# Side-chain swaps in a nanobody against co-chaperonin GroES

The target was co-chaperonin GroES from the Microgenomates group.

Target sequence: MKKQLNIKPLSGFALIEPEEAEEVTASGIVLPDTAKERPAQGTVLAVGAPIKHPEHEVKAEFKVGDRVLYKKWGGDEIKIGGKEYKLVKFEDVMAVIE

Starting nanobody, numbered sequentially along the chain: QVQLVESGGGLVQPRGSLRLSCAASGFDFSKTVMSWYRQAPGKEREMVSTISSDPDITNYSDSVKGRFTISRDNAKNTVYLHMNSLKPEDTAVYYCNAARRPGGPWGQGTQVTVSS

Structure prediction before any mutation:
Amino acid sequence: MKKQLNIKPLSGFALIEPEEAEEVTASGIVLPDTAKERPAQGTVLAVGAPIKHPEHEVKAEFKVGDRVLYKKWGGDEIKIGGKEYKLVKFEDVMAVIE
Amino acid sequence: QVQLVESGGGLVQPRGSLRLSCAASGFDFSKTVMSWYRQAPGKEREMVSTISSDPDITNYSDSVKGRFTISRDNAKNTVYLHMNSLKPEDTAVYYCNAARRPGGPWGQGTQVTVSS
């Protein structure tokens, strides 16, 4: 049996499986080509503990299984078996896709 | 059309084992994160386990870690939940879910009952 990894993000981080983002220029669909980086989409695999501050906590506003938009440039990549996963901060997850 | 069909539930004694299956169709299973959820009477549906699409990464709720194992067979479009050391607290209807649509669709679920 192939070994599987159980990755638990630390406080304030989430593990995401990126979706393949398709930019389709041949079909006539023109995506914004501005200086701003286009957000990525993915599925949340794990959510770390809240960030504790002396007077409040910051916890994720999303959960395991959610499809999210996140800042593509804002996290670290983990390569496993030729596939790329993202470890991102809570603040870099911008929306839940419903 | 997305379809999820859970099976393998039943009545089992404490410390027993069960293997659940979920047959999936209507979407690209091999590129989809899959999860198991459960719902006990009077409780909200809760995540049990999640497995990445290229099944190298798994996650488990604290209540099942070390006792349950999620796996998948992408050639058969099937996700599994191997449940060991079952406790009465594990009694629930178990559902699989395609993570791209956490609000649904849901299958019928499969009942797991752990008697004492």

Every structure and outcome here was computed, and none was measured.

## Candidate 1: T50W

Thr50, in the nanobody's CDR2, rested against the target's Leu45 and Val64. Swapping it for tryptophan was predicted to be severely damaging relative to the reference, meaning the best design so far, here the starting nanobody. No reliable binding mode emerged, probably because the large indole ring had no room beside those residues.

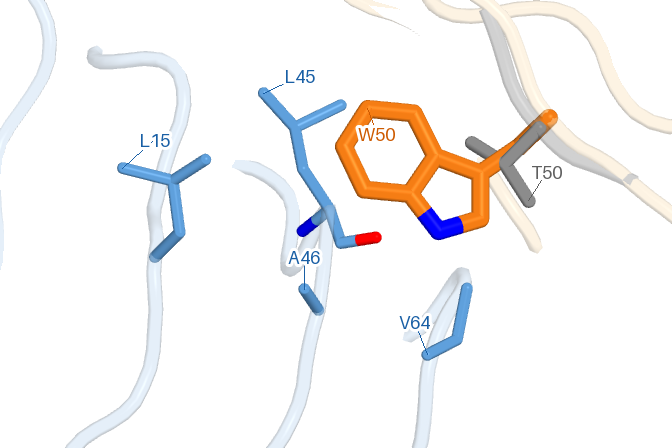
T50W overlaid on the reference pose, with the old side chain in gray, the new one in orange, and target residues Leu15, Leu45, Ala46 and Val64 in blue. Only one of the repeated predictions is pictured each time, with dashes for its possible hydrogen bonds; the discussion ignores those that don't recur across predictions.

## Candidate 2: V33F and S53D

Val33 in CDR1 lay against the target's Glu17, Thr43 and Leu45, while Ser53 in CDR2 hydrogen-bonded to target Glu17 and Lys83. With phenylalanine and aspartate in their places, predicted affinity was far lower, and the nanobody's placement became uncertain. The ring may have crowded the surface, or the carboxylate may have repelled Glu17, but the pairing left the blame unassigned.

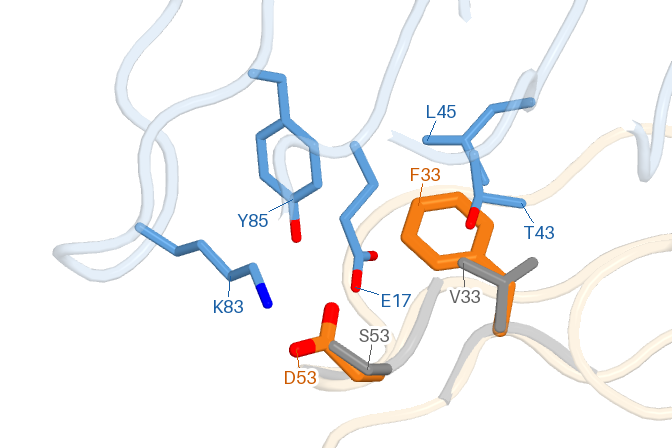
V33F and S53D overlaid on the reference pose, near target Glu17, Thr43, Leu45, Lys83 and Tyr85.

## Candidate 3: V33H

This time Val33 changed alone, putting histidine where valine had met the target's Glu17, Thr43 and Leu45. The swap was predicted to diminish binding sharply and gave no dependable complex. An imidazole is larger and more polar than valine's side chain, and either property could have spoiled the fit.

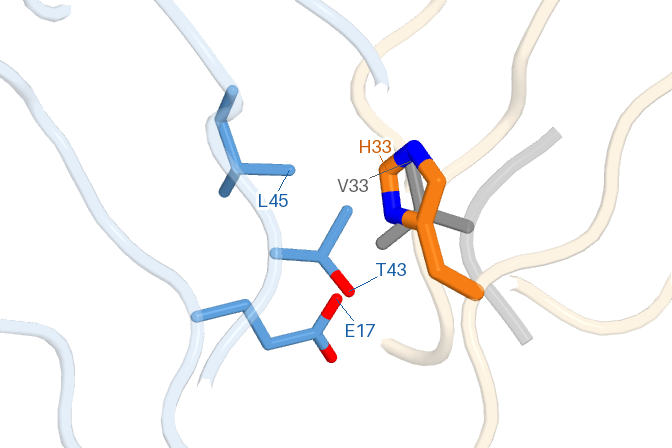
V33H beside target Glu17, Thr43 and Leu45.

## Candidate 4: S53N

Asparagine replaced the nanobody's Ser53, whose hydroxyl bonded to target Glu17 and Lys83 and whose backbone also bonded to Glu17. This candidate was expected to be a much weaker binder, with no well-defined position on the target. Asparagine can form hydrogen bonds too, but its longer reach probably did not suit the spacing.

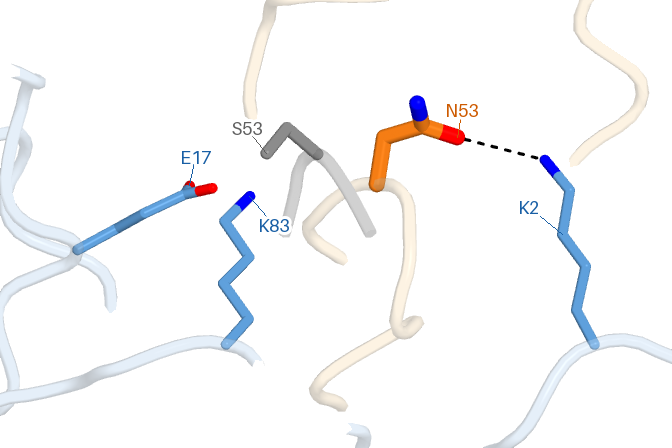
S53N with target Lys2, Glu17 and Lys83.

## Candidate 5: S52H

Ser52 in CDR2 was tucked against the target's Leu45 and Tyr85 and hydrogen-bonded to the tyrosine. Histidine here was predicted to be highly damaging. The complex could not be modelled with confidence, suggesting that the space was too tight for a ring.

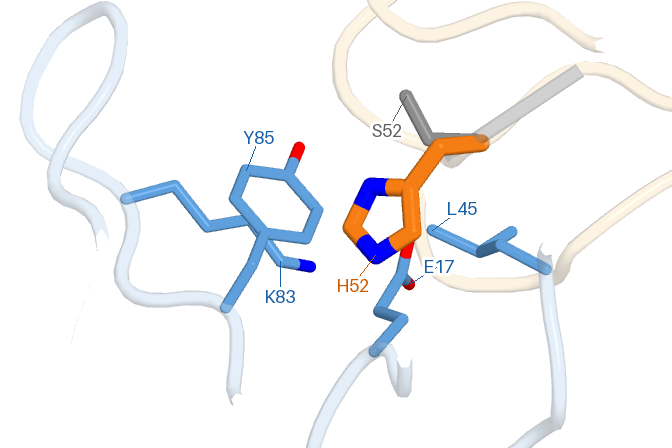
S52H overlaid on the reference pose, among target Glu17, Leu45, Lys83 and Tyr85.

## Candidate 6: D54W and A99D

Asp54 in CDR2, which leaned on target Lys83, became tryptophan, and Ala99 in CDR3, which touched target Gly65, became aspartate. Predicted affinity was much lower, and no trustworthy arrangement remained. Trading an acid for a bulky ring near the lysine could have been costly, as could pressing a charge against the target's backbone. Neither swap was tested alone.

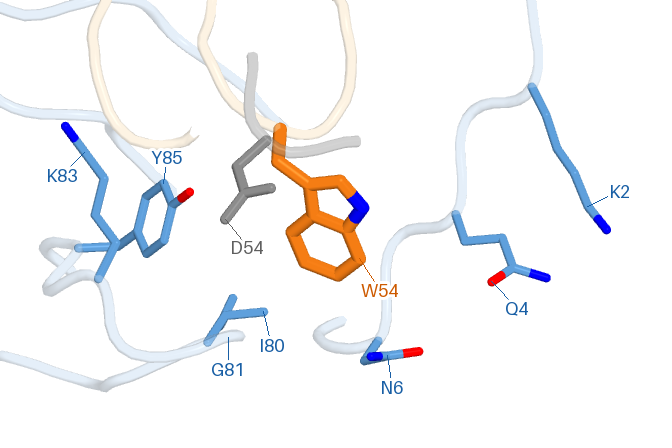
D54W with nearby target residues, including Gln4, Ile80, Lys83 and Tyr85.

## Candidate 7: D56L

Asp56 in CDR2 paired its backbone with that of target Leu5 and lay against target Ile80. Changing it to leucine was predicted to diminish binding greatly, so the starting nanobody remained the reference. There were no reliable contacts to explain the result. A bulkier, branched hydrocarbon may have fitted this turn poorly despite its hydrophobic neighbour.

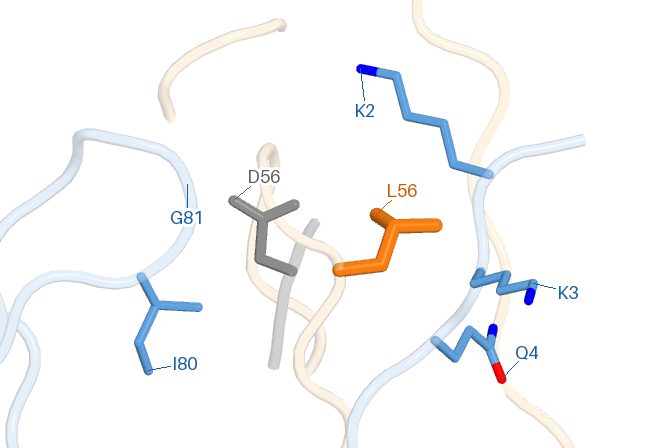
D56L near target Lys2, Lys3, Gln4, Ile80 and Gly81.

## Candidate 8: P55A

Pro55 in CDR2 used its backbone to hydrogen-bond with the target's Gln4. Alanine in its place was predicted to be advantageous, and this candidate became the reference.

The backbone bond survived. Elsewhere, the nanobody's Asn59 gained a hydrogen bond to target Asn6, and its Pro102 came against target Glu98. Proline's ring restricts the backbone, so removing it plausibly let the loop, and with it the nanobody, settle more closely.

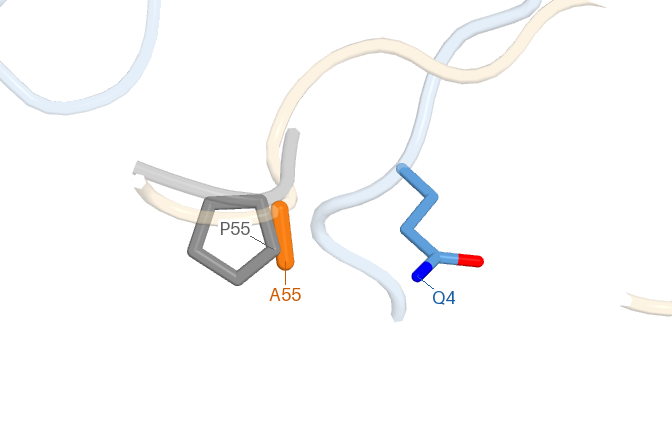
P55A next to target Gln4.

## Candidate 9: N59S

Asn59 in CDR2 hydrogen-bonded to the target's Asn6 and to the backbone of its Ile7. Shortening it to serine was predicted to boost binding, and the swap was carried forward.

Serine kept only the bond to Ile7, but the neighbouring Thr58 now paired backbone to backbone with that same target residue. The nanobody's Asp54 formed a salt bridge with target Lys83, and its Asp56 bonded to target Tyr85 in place of Ser52. Nanobody Ile57 and Pro102 lost touch with target Ile80 and Glu98, respectively. The shorter side chain may have let the two backbones pair more fully.

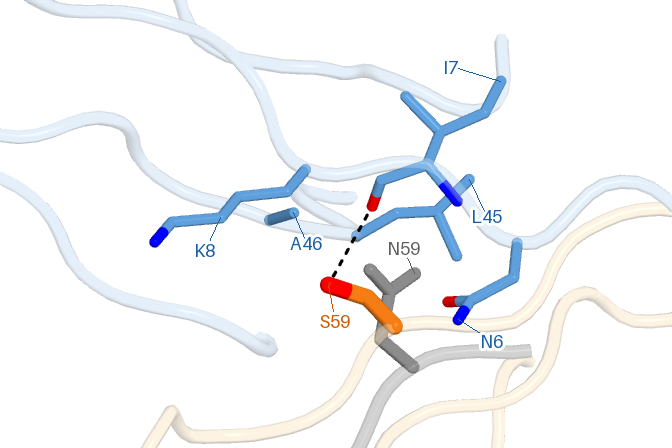
N59S with target Asn6, Ile7, Lys8, Leu45 and Ala46.

## Candidate 10: T50A and R100A

Two nanobody residues became alanine. Thr50 had rested on target Leu45 and Val64. Arg100, in CDR3, had formed a salt bridge with target Glu19 and a backbone bond with Gly65, while lying against the target's similarly charged Arg67. Predicted affinity was higher, and both swaps entered the reference.

Ala50 only grazed its neighbours, and Ala100 made no lasting contact. However, nanobody Ile57 regained target Ile80, Ser59 bonded to the backbone of target Leu45, and Ala99 met target Thr43. Relief of charge repulsion, extra room at position 50, or both may have outweighed the lost salt bridge.

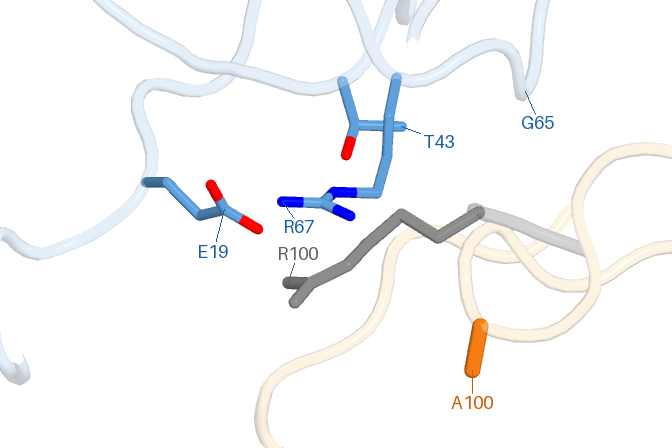
R100A with target Glu19, Thr43, Gly65 and Arg67.

## Candidate 11: A99G

The nanobody's Ala99, now against target Thr43, was trimmed to glycine. The resulting design was expected to be a stronger binder and took over as the reference.

Gly99 merely brushed the target's Thr43 and Gly65, but the adjacent Ala100 gained a backbone bond with Gly65 and settled against target Arg67. Glycine's small size and flexibility probably let CDR3 lie closer, so the benefit appeared next door to the swap.

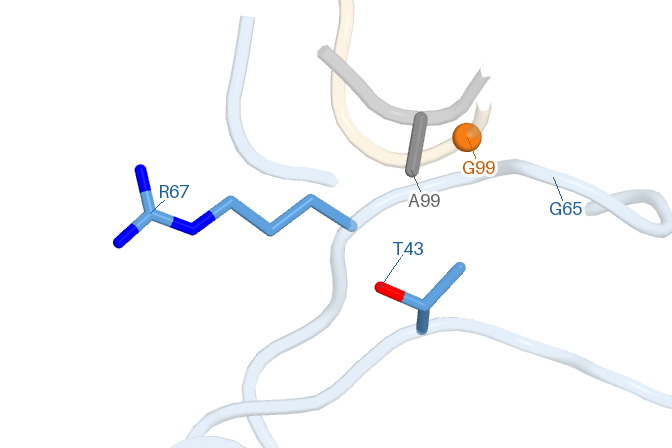
A99G near target Thr43, Gly65 and Arg67.

## Candidate 12: D56G

In the reference, nanobody Asp56 contacted target Ile80 and Tyr85 and retained its backbone bond to target Leu5. Glycine was predicted to be tolerated, with no clear gain, and was not adopted.

The backbone bond persisted while the side-chain contacts vanished. Nanobody Ser52 and Asp54 gained hydrogen bonds to Tyr85 and Ala100 reached target Thr43, although Ser53 lost its bond to target Lys83. These shifts may have roughly cancelled out.

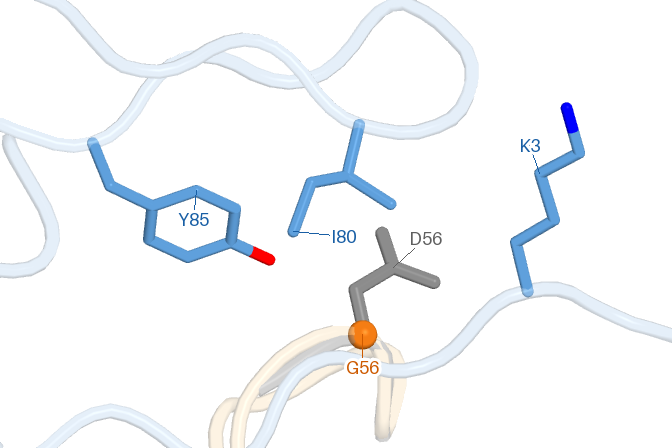
D56G with target Lys3, Ile80 and Tyr85.

## Candidate 13: S52T

Threonine added a methyl group to the nanobody's Ser52, which sat against target Leu45 and Tyr85. The swap was predicted to be severely damaging and left no credible binding mode. Together with the histidine result, this suggested a site with almost no spare room.

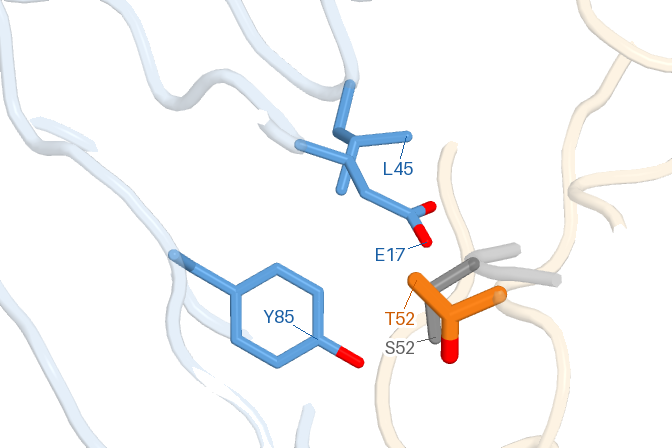
S52T beside target Glu17, Leu45 and Tyr85.

## Candidate 14: S52A

Alanine instead removed the hydroxyl from Ser52 at the same contact with target Leu45 and Tyr85. Predicted affinity was about the same, and the reference kept its serine.

Ala52 held both contacts, while nanobody Ala50 closed onto Leu45 and Asp54 bonded to Tyr85. Across the three swaps at position 52, small size seemed to matter more than the hydroxyl.

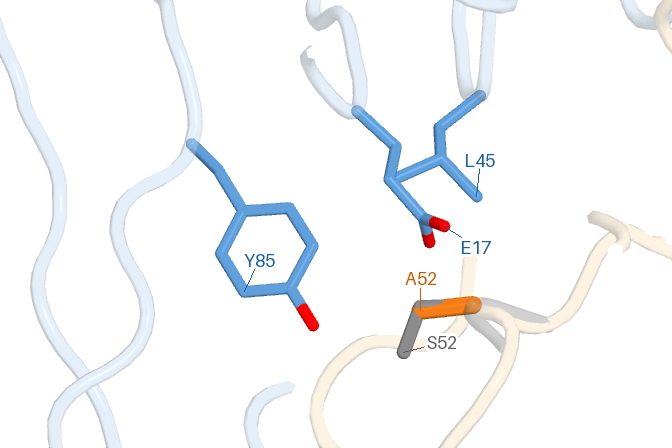
S52A beside target Glu17, Leu45 and Tyr85.

## Candidate 15: D56I and S59N

Isoleucine replaced nanobody Asp56, which touched target Leu5, Ile80 and Tyr85. Ser59, bonded to the backbone of target Leu45, reverted to asparagine. The pair was predicted to diminish binding and was dropped.

Ile56 kept the backbone bond to Leu5 but lost Ile80 and Tyr85. Asn59 kept the Leu45 bond and touched target Ala46. Nanobody Asp54 gained a bond to Tyr85, while Tyr60 parted from target Asn6. Given the earlier results with leucine at 56 and asparagine at 59, extra bulk at either site could have contributed.

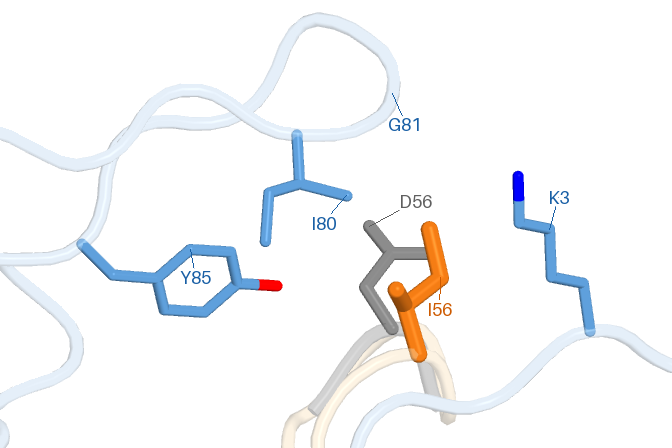
D56I with target Lys3, Ile80, Gly81 and Tyr85.

## Candidate 16: S59R

The nanobody's Ser59, with its bond to the backbone of target Leu45, was changed to arginine. This candidate was expected to be a weaker binder, leaving the reference in place.

Arg59 gave up that bond, formed one to target Asn6, and lay along target Lys8 and Ala46. Nanobody Asp56 and Thr58 lost contact with target Tyr85 and Gln4, respectively. The long side chain may have nudged CDR2 out of position while bringing a positive charge near Lys8.

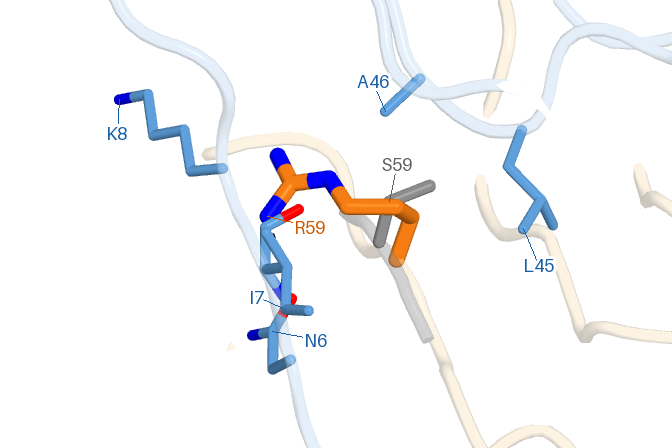
S59R among target Asn6, Ile7, Lys8, Leu45 and Ala46.

## Candidate 17: D56A

Nanobody Asp56, paired with target Leu5 and resting on Ile80 and Tyr85, next became alanine. The swap was predicted to be tolerated, without enough benefit to change the reference.

Ala56 retained the backbone bond and the Ile80 contact, and nanobody Asp54 picked up a hydrogen bond to Tyr85. Since glycine and alanine both matched aspartate while leucine fared far worse, this position appeared to need its backbone bond and modest bulk more than a charge.

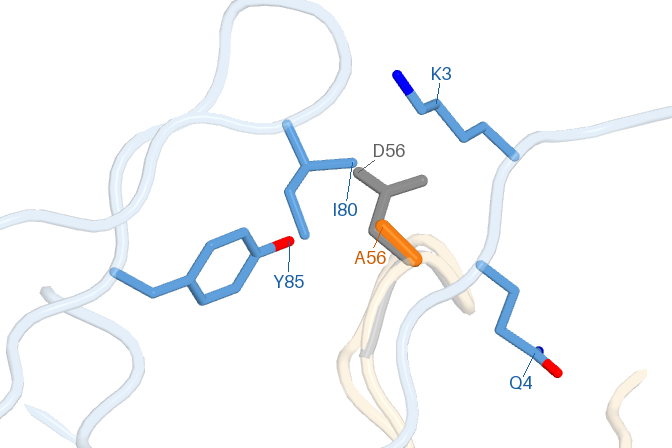
D56A with target Lys3, Gln4, Ile80 and Tyr85.

## Candidate 18: N97D

Asn97 in CDR3 made only glancing contact with target Gly65. With aspartate there, predicted affinity was essentially unchanged, and the swap was not kept. Asp97 just skimmed the target's Val64 and Gly65, probably too lightly for the added charge to matter.

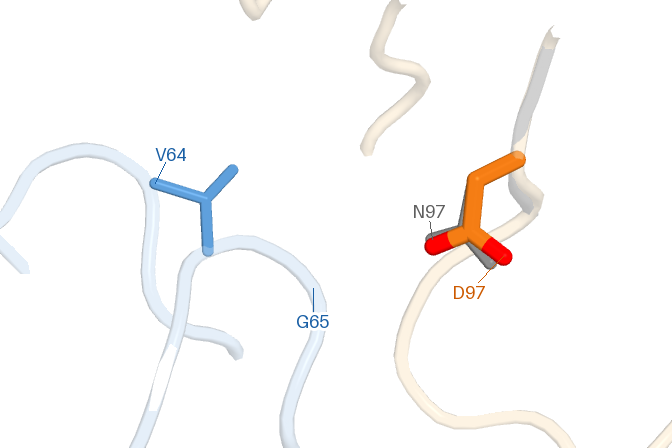
N97D near target Val64 and Gly65.

## The final design

Candidate 11 was the best design overall, carrying T50A, P55A, N59S, A99G and R100A. Its predicted affinity was far higher than that of the starting nanobody, and its interface was modelled with confidence.

Final sequence: QVQLVESGGGLVQPRGSLRLSCAASGFDFSKTVMSWYRQAPGKEREMVSAISSDADITSYSDSVKGRFTISRDNAKNTVYLHMNSLKPEDTAVYYCNAGARPGGPWGQGTQVTVSS

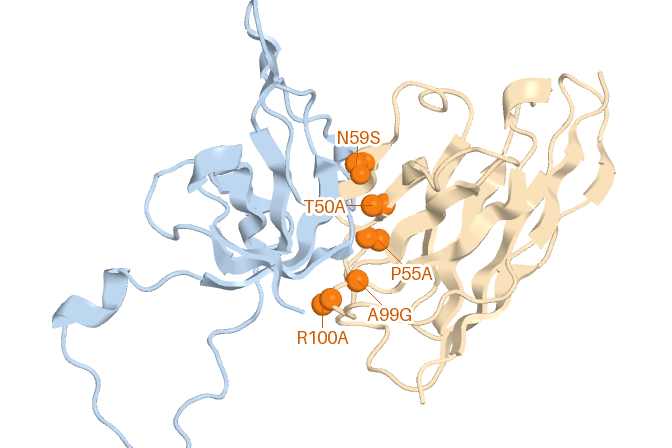
The whole final complex, with the target in pale blue, the nanobody in pale orange, and the side chains that differ from the start as orange spheres.

## What this target wants from a binder

The predictions favored close backbone contact, and every retained swap made a side chain smaller. CDR2 carried most of the interface. Its Asp56 and Thr58 paired with the target's backbone along Leu5 and Ile7, while its hydrophobic Ile57, never varied, sat among target Ile7, Leu15, Leu45, Ile80 and Tyr85. In the framework, also unvaried, Tyr37 and Met47 held target Val64, and Asp62 formed a salt bridge with target Lys8.

On the nanobody, the predictions favored a compact valine at 33, serine or alanine at 52, and serine's short hydrogen-bonding side chain at 53 and 59. They preferred alanine to proline at 55 and accepted aspartate, alanine or glycine at 56. Alanines at 50 and 100 were favored as a pair, and glycine at 99 appeared to bring CDR3 against target Gly65 and Arg67.

They argued against rings at nanobody positions 33, 50 and 52, even threonine at 52, asparagine at 53, large aliphatic side chains at 56, and longer side chains at 59. A positive charge beside target Arg67 was also suspect, though its effect was never isolated.